# Antibody swaps against a UspA family protein

The target is a nucleotide-binding universal stress UspA family protein from Helcobacillus.

Target sequence (residues unprefixed): MSIVVGYIPTAEGDAALGAALAWAESSGSSVVIANLQRGSSPDPRHATADQLESARARGTEAGLSVAVRTVQVPEDVSTSTGLIRLVEEEGADALTIGVRRNREFAPHLLGSTVQHILLDAPCDVLVA

Starting antibody Fv (heavy chain H:, light chain L:, each numbered sequentially): VH: QVQLQHSGGGLEQPGGSLRISCAASGFAFSTNIMSWVRQAPGKGLQWVSTIIAAIDETHYADSVRGRFTVSRDTSKNMVYLQMNSLRVEDTALYYCVKLVRGTYFWGQGTLVTVSS VL: DIQMTQSPATLSVSPGETVTLSCRASQSVDKYLAWYRHKAGQAPMILVSGGSNRVSGAPARFSGSGYGTEFTLTITSLQSEDFAVYYCLQYNLFLGTFGQGTKVEVK

Predicted starting complex, target first:
């Protein structure tokens, strides 16, 4: 069994990782940290190698099997499509993602990425 | 095989309340999305409400917002629609609908009639 | 917020004919468009999801196409059970929107 986490080095991404690790611990599953990089240019918002190793270490220090997969997503392919493809390739049983909601102005509005993941995912999705 | 079993329909007066429910069975875990859809006599299909367990959110059509509440019992795979302040135009066949791996599954519907 | 407009409103045809039904969205719904056949007294039956993906169990004579705002359903060689009302549904939002329906009736 494997759980994929859509990871970015933010509070939301760390929450999604925490959820995946808790789920993996209770189910005996492995974790795949999905590092999606969209486009060809460096982006300072992308996780650094140190951030990815720190994320992986959280799971391995808890005794879990954790892998990191960096996936290049072409600029004309949405992030949600890229993540769903990885979930399919891994045959994952679950997916965790983190979201920031604009609770002040549009509390029920989700970005299209989260919405399309929920509509297309072939597995259970947990949104942290 | 996914099965959706309705209960709780019937006759009510304007201003009254009614709760309808839907039990899902036939698979190991549920989707994150369940909805209510209705069809009034002589009318087309109307999406009424959606509950999304993954993000703990509910959504409502404007015509029912503030009067209807959708909820779920995750341990029983149940979805409920609490209908308050009922109006004659709420008379319809109500379907529960469950999204499973990109496909919507529909129950047989339950009739709610609102009349004096 | 998204309006779904179906055309024609009514289609009178004979069994064995091939027909094309249209659905237009007021804004892009990406691929998230489904087609349903609805016979009176029955739950709607899904035929196509994701714009063009025939659902398992749907007859092979149904095919969908389109993306964004313009979608079609083609029914080849109409059968007696195909005289019904057809709805398109956008589900690019969690609160879906049905078109008003196209009634396909026997000539």
């Amino acid at each position: 069994m494997s759980i994929v986490v859509g990871y970015i080095p933010t509070a939301e991404g760390d929450a999604a990782l925490g959820a995946a690790l808790a789920w993996a611990e209770s189910s005996g599953s492995s974790v795949v940290i999905a590092n999606l990089q969209r486009g060809s240019s460096p982006d300072p918002r992308h996780a650094t190698a140190d951030q990815l190793e720190s994320a992986r270490a959280r799971g391995t220090e808890a005794g879990l099997s954790v892998a990191v997969r960096t996936v290049q997503v072409p600029e004309d392919v949405s992030t949600s499509t890229g993540l769903i493809r990885l979930v399919e390739e891994e045959g994952a049983d679950a997916l965790t993602i983190g979201v920031r909601r604009n609770r002040e102005f549009a509390p029920h509005l989700l970005g299209s990425t989260v919405q399309h993941i929920l509509l297309d995912a072939p597995c259970d999705v947990l949104v942290a | 095989q996914v099965q959706l079993q309705h209960s709780g329909g019937g006759l009510e007066q304007p201003g009254g309340s009614l709760r309808i429910s839907c039990a899902a069975s036939g698979f190991a875990f549920s989707t994150n999305i369940m909805s209510w859809v209705r069809q009034a006599p002589g009318k087309g299909l109307q999406w009424v409400s959606t509950i999304i367990a993954a993000i703990d959110e509910t959504h409502y059509a404007d015509s029912v917002r503030g009067r209807f509440t959708v909820s779920r019992d995750t341990s029983k795979n149940m979805v409920y629609l609490q209908m308050n302040s009922l109006r004659v135009e709420d008379t319809a066949l109500y379907y529960c609908v469950k999204l499973v791996r990109g496909t919507y599954f529909w129950g047989q519907g339950t009739l709610v009639t609102v009349s004096s | 917020d998204i309006q779904m407009t179906q055309s024609p409103a009514t289609l009178s045809v004979s069994p064995g004919e091939t027909v094309t039904l249209s659905c237009r969205a007021s804004q892009s719904v990406d691929k998230y468009l489904a087609w349903y056949r609805h016979k009176a007294g029955q739950a709607p039956m899904i035929l196509v999801s994701g714009g063009s993906n025939r659902v398992s169990g749907a007859p092979a004579r149904f095919s969908g196409s389109g993306y964004g705002t313009e979608f079609t359903l083609t029914i080849t060689s109409l059968q007696s059970e195909d005289f019904a009302v057809y709805y398109c549904l956008q589900y690019n939002l969690f609160l879906g929107t049905f078109g008003q329906g196209t009634k396909v009736e026997v000539k």

All structures and binding effects here, however believable, are computed rather than measured.

## Mutant 1

Q: What do H:Ser30→Gly and L:Asn92→Leu do to the starting antibody, our first working design?

A: Predicted binding is essentially unchanged, so neither swap stays. Position H:30 only grazes Asp124 either way. Leucine lacks asparagine's amide and loses the hydrogen bond to His116, but its backbone still bonds to Gln115.

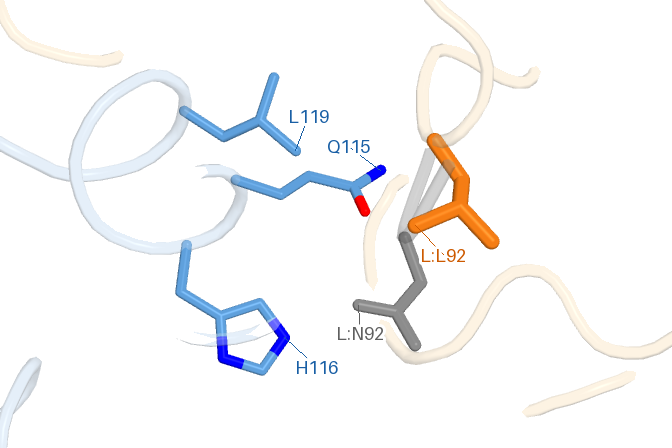
L:Asn92→Leu beside Gln115, His116 and Leu119, with the old side chain gray, the new one orange and target residues blue. These views use one predicted model apiece and draw its polar contacts as dashes; the discussion ignores those that don't recur across predictions.

## Mutant 2

Q: How do H:Glu57→Thr and L:Leu93→Ser fare?

A: They leave predicted binding about level and are dropped. Both positions are peripheral, which may explain why. H:57 trades faint contact with Arg103 and Leu110 for faint contact with Pro107 and His108, while L:93 still skims Gln115. Elsewhere, L:Tyr91 gains packing against Leu119.

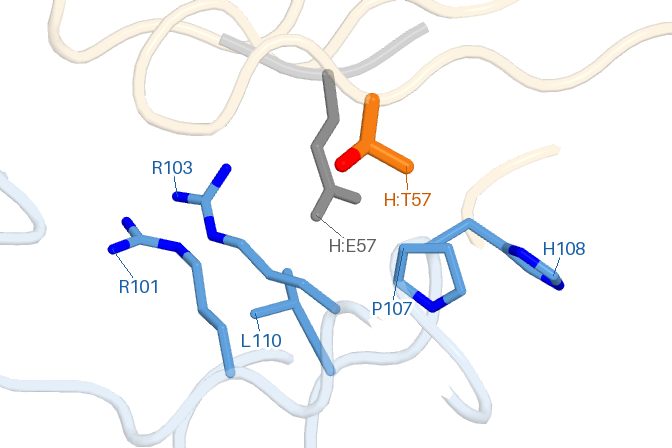
H:Glu57→Thr near Arg103, Pro107, His108 and Leu110.

## Mutant 3

Q: What follows from H:Leu99→Gly with L:Tyr32→His?

A: Little change in binding is predicted, and the working design stands. Glycine gives up packing on Leu119. Histidine retains tyrosine's hydrogen bond to Asp120 but not its packing on His116, Leu119 and Asp120. The salt bridge from L:Lys31 to Asp120 also disappears, while a new one from H:Arg101 to Glu88 may compensate.

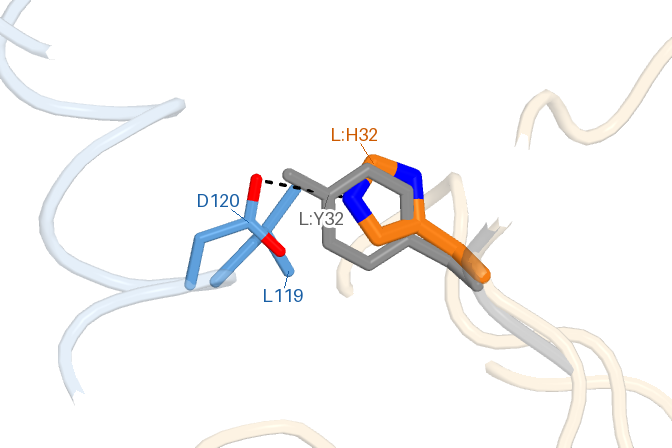
L:Tyr32→His near Leu119 and Asp120, with the old binder superimposed on the new pose.

## Mutant 4

Q: H:Asn32→Tyr and H:Ala54→Val both add bulk. What results?

A: Modelled binding hardly moves, and neither is kept. Tyrosine replaces a hydrogen bond to the Val125 backbone with one to Asp124. Valine reaches Leu118 as well as Val127, and L:Tyr91 settles against Leu119, yet the added packing brings no clear net benefit.

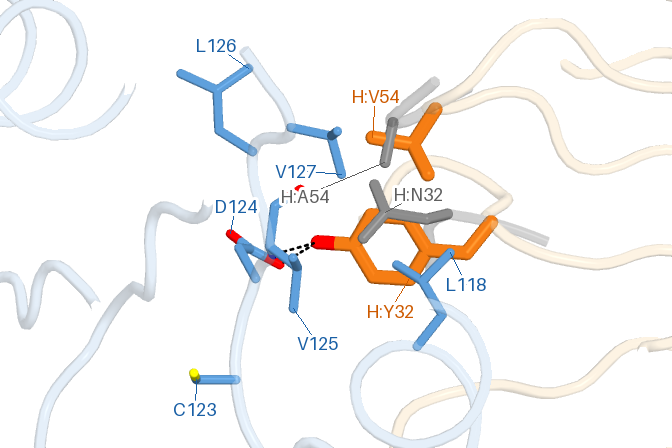
H:Ala54→Val and H:Asn32→Tyr with Leu118, Asp124, Val125 and Val127.

## Mutant 5

Q: What is the effect of H:Ser30→Tyr plus H:Leu99→Val?

A: The pair is predicted to be roughly neutral for binding and is set aside. Tyrosine merely brushes Leu126, as serine does Asp124. The shorter valine loses steady contact with Leu119, suggesting, like mutant 3, that this packing is dispensable here.

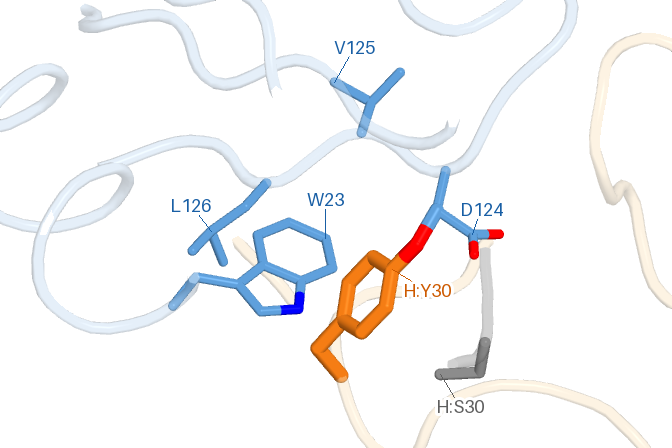
H:Ser30→Tyr near Trp23, Asp124 and Leu126, with the old binder superimposed on the new pose.

## Mutant 6

Q: What happens with H:Asn32→Asp and L:Asn92→Ser?

A: Expected binding stays about the same, so the working design is retained. Aspartate, whose charged side chain cannot donate a hydrogen bond, loses the link to the Val125 backbone. Serine drops the His116 bond but keeps its backbone bond to Gln115, and L:Phe94 loses packing on Leu118. The contacts do not explain why these losses are tolerated.

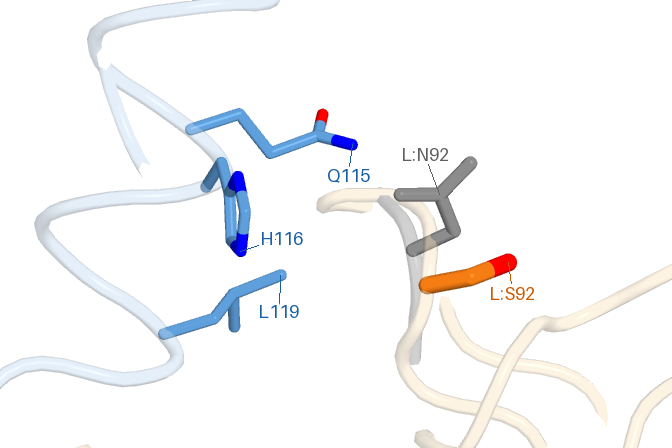
L:Asn92→Ser beside Gln115, His116 and Leu119.

## Mutant 7

Q: And if H:Asn32→Asp is paired with L:Tyr32→Val?

A: This is predicted to diminish binding greatly, and is rejected. The model cannot place the antibody reliably, so the new contacts are unknown. Since H:Asp32 is tolerated in mutant 6, suspicion falls on valine or the combination. Unlike tyrosine and histidine, valine has no side-chain group that could hydrogen-bond to Asp120.

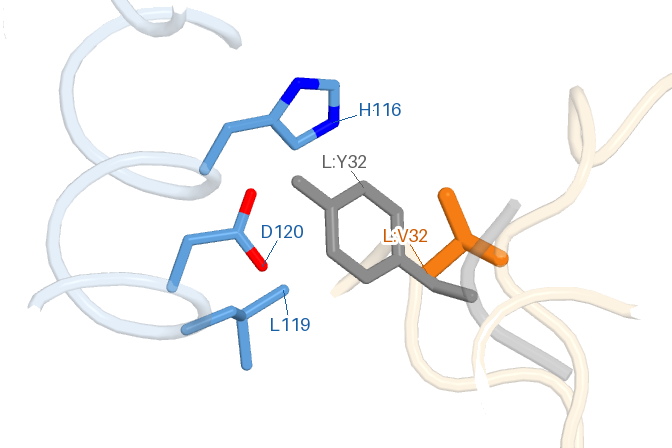
L:Tyr32→Val near His116, Leu119 and Asp120, with the mutant superimposed on the working design's pose.

## Mutant 8

Q: H:Ile52→Val and L:Leu93→Ser both shrink a side chain. What results?

A: Together they are predicted to boost binding, and both enter the working design. The contacts offer no clear reason. Before and after, H:52 only grazes Leu118 and L:93 only grazes Gln115, while H:Phe29 actually loses its packing on Asp124.

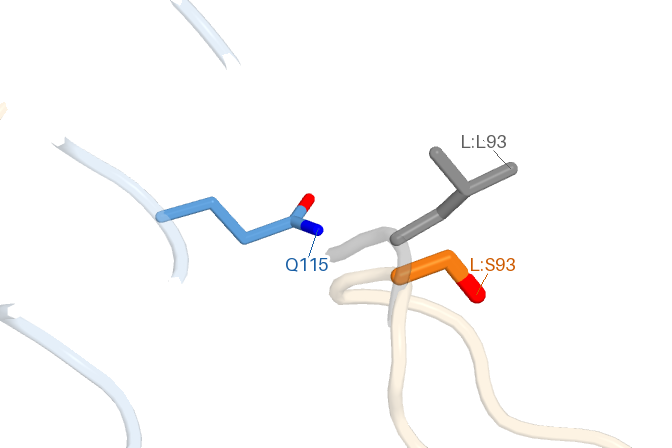
L:Leu93→Ser beside Gln115.

## Mutant 9

Q: How does the working design respond to H:Phe29→Tyr and H:Arg101→Ser?

A: A boost in binding is predicted, and both swaps are carried forward. Tyrosine rests against Cys123, where phenylalanine has no lasting contact. Serine exchanges arginine's packing on Pro122 for light contact from Leu119 to Pro122. Two backbone hydrogen bonds appear, from H:Ser30 to Asp124 and from H:Gly102 to Leu119. A smaller H:101 may let its loop settle closer, though neither swap is tested alone.

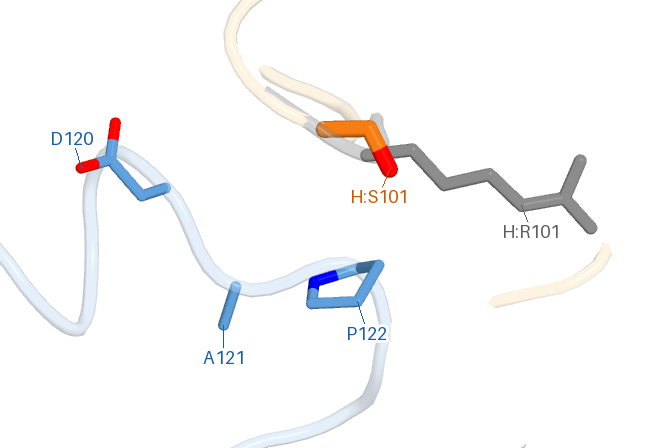
H:Arg101→Ser beside Asp120, Ala121 and Pro122.

## Mutant 10

Q: What do H:Ile33→Asn and H:Gly102→Ala do?

A: They are predicted to diminish binding and are discarded. Polar asparagine gives up isoleucine's hydrophobic packing on Leu118 and only skims Leu119. Alanine loses glycine's backbone-to-backbone bond with Leu119 and just brushes that residue and Asp120. Either loss could be responsible.

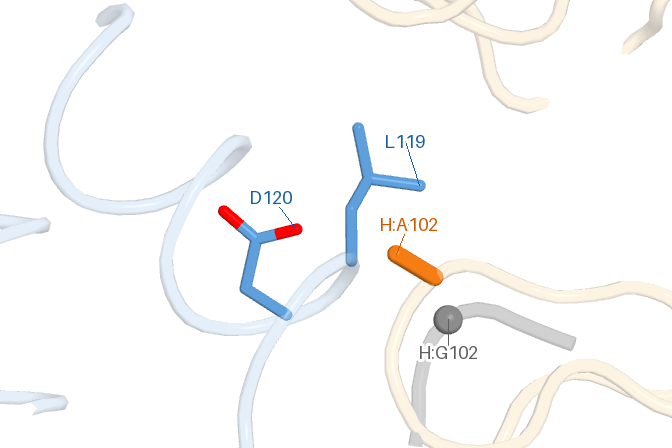
H:Gly102→Ala beside Leu119 and Asp120.

## Mutant 11

Q: How do H:Leu99→Lys and H:Ser101→Trp fare?

A: Predicted binding diminishes, so neither stays. Lysine preserves the packing on Leu119 and adds a hydrogen bond to its backbone. Tryptophan lies against Pro122 and Cys123, and L:Phe94 reaches Leu119. However, H:Gly102 loses its bond to Leu119, so the larger side chains may gain contacts at the cost of the loop's fit.

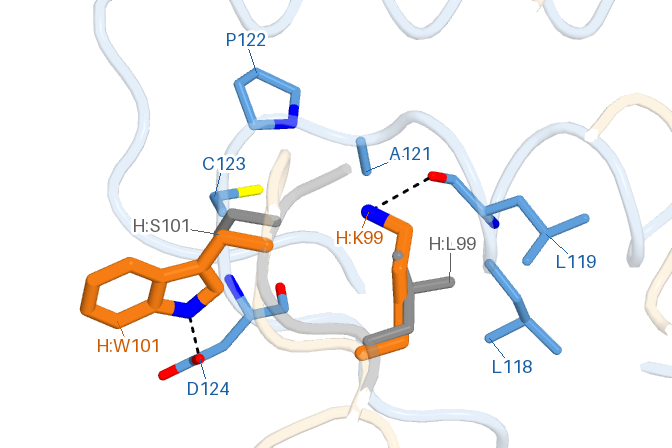
H:Ser101→Trp and H:Leu99→Lys near Leu119, Pro122 and Cys123, with the old binder superimposed on the new pose.

## Mutant 12

Q: What comes of H:Ile55→Thr with H:Ser101→Ile?

A: The pair is expected to diminish binding, and the working design stands. Threonine keeps Val127 but trades Leu118 for Leu110. H:Ile101 packs against Pro122, H:Tyr29 bonds to that proline's backbone, and H:Ala54 meets Val127. These gains may be outweighed by a hydroxyl in a hydrophobic patch, or by renewed bulk at H:101.

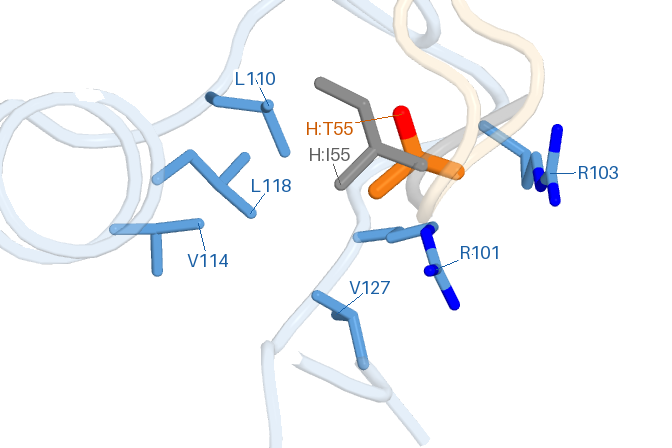
H:Ile55→Thr among Leu110, Val114, Leu118 and Val127.

## Mutant 13

Q: What about H:Gly102→Gln and L:Asn92→Leu?

A: Diminished binding is predicted, and both are dropped. Glutamine packs against Asp120 and bonds to its backbone, but forfeits glycine's bond to Leu119. Leucine keeps its backbone bond to Gln115 while losing side-chain bonds to Gln115 and His116. Mutant 1 tolerates this leucine in an earlier background, which tentatively points to H:102.

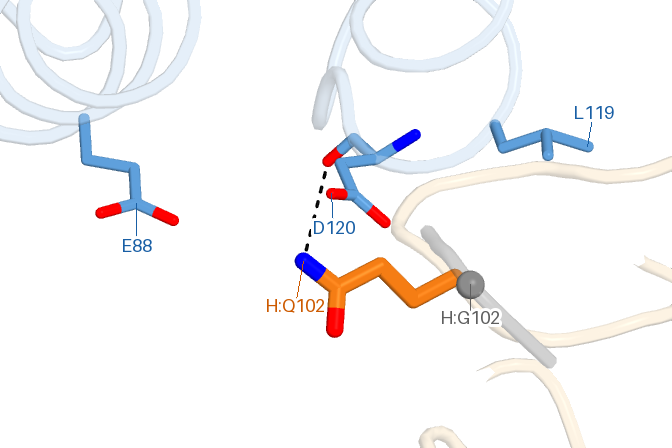
H:Gly102→Gln near Glu88, Leu119 and Asp120.

## Mutant 14

Q: What happens with H:Tyr29→Phe, a reversion, and H:Glu57→Thr?

A: These swaps are predicted to boost binding, and both are adopted. Where tyrosine packs only on Cys123, phenylalanine now spans Pro122, Cys123 and Asp124, and L:Phe94 gains Leu119. H:57 has no steady contact either way, so the ring offers the more visible explanation, although its effect is not isolated.

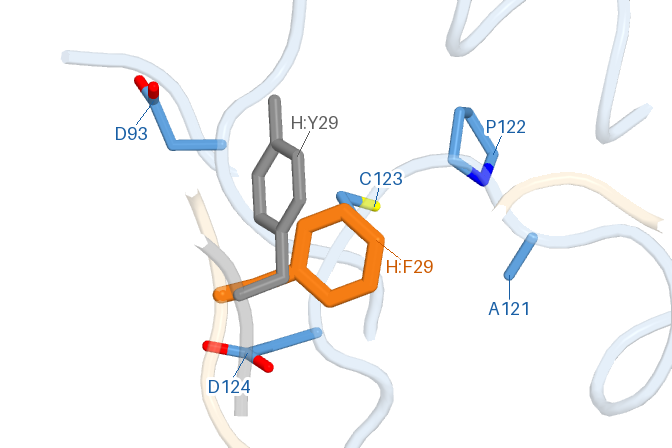
H:Tyr29→Phe beside Pro122, Cys123 and Asp124.

## What this target wants

Mutant 14 is the best design overall, carrying H:Ile52→Val, H:Glu57→Thr, H:Arg101→Ser and L:Leu93→Ser. Together these are predicted to boost binding greatly over the start, with moderate confidence in the modelled interface.

Final sequence: VH: QVQLQHSGGGLEQPGGSLRISCAASGFAFSTNIMSWVRQAPGKGLQWVSTIVAAIDTTHYADSVRGRFTVSRDTSKNMVYLQMNSLRVEDTALYYCVKLVSGTYFWGQGTLVTVSS VL: DIQMTQSPATLSVSPGETVTLSCRASQSVDKYLAWYRHKAGQAPMILVSGGSNRVSGAPARFSGSGYGTEFTLTITSLQSEDFAVYYCLQYNSFLGTFGQGTKVEVK

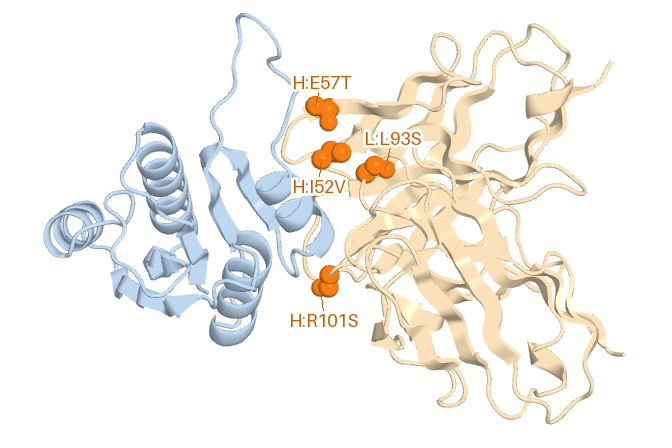
The final complex, with the target pale blue, the binder pale orange and side chains that differ from the start as orange spheres.

The predictions favor hydrophobic side chains at H:33, H:55 and L:94, covering the patch formed by Leu110, Leu118, Leu119 and Val127. H:Leu99 joins them but appears less essential. On the target's helix, they favor a ring at L:32 that can hydrogen-bond to Asp120, accompanied by the L:Lys31 salt bridge and the bonds from L:Asn92 to Gln115 and His116.

Along the following loop and strand, they favor phenylalanine at H:29 and hydrogen bonds involving backbone atoms. H:Ser30 bonds to Asp124, and H:Asn32 to Cys123 and Val125. Small residues seem to suit H:101 and H:102, where serine and glycine pair with the backbones of Ala121 and Leu119.

The predictions disfavor designs with bulk at H:101, a replacement for H:Gly102, polar residues at H:33 or H:55, or valine at L:32. Because every mutant pairs two swaps, each of these preferences remains an inference.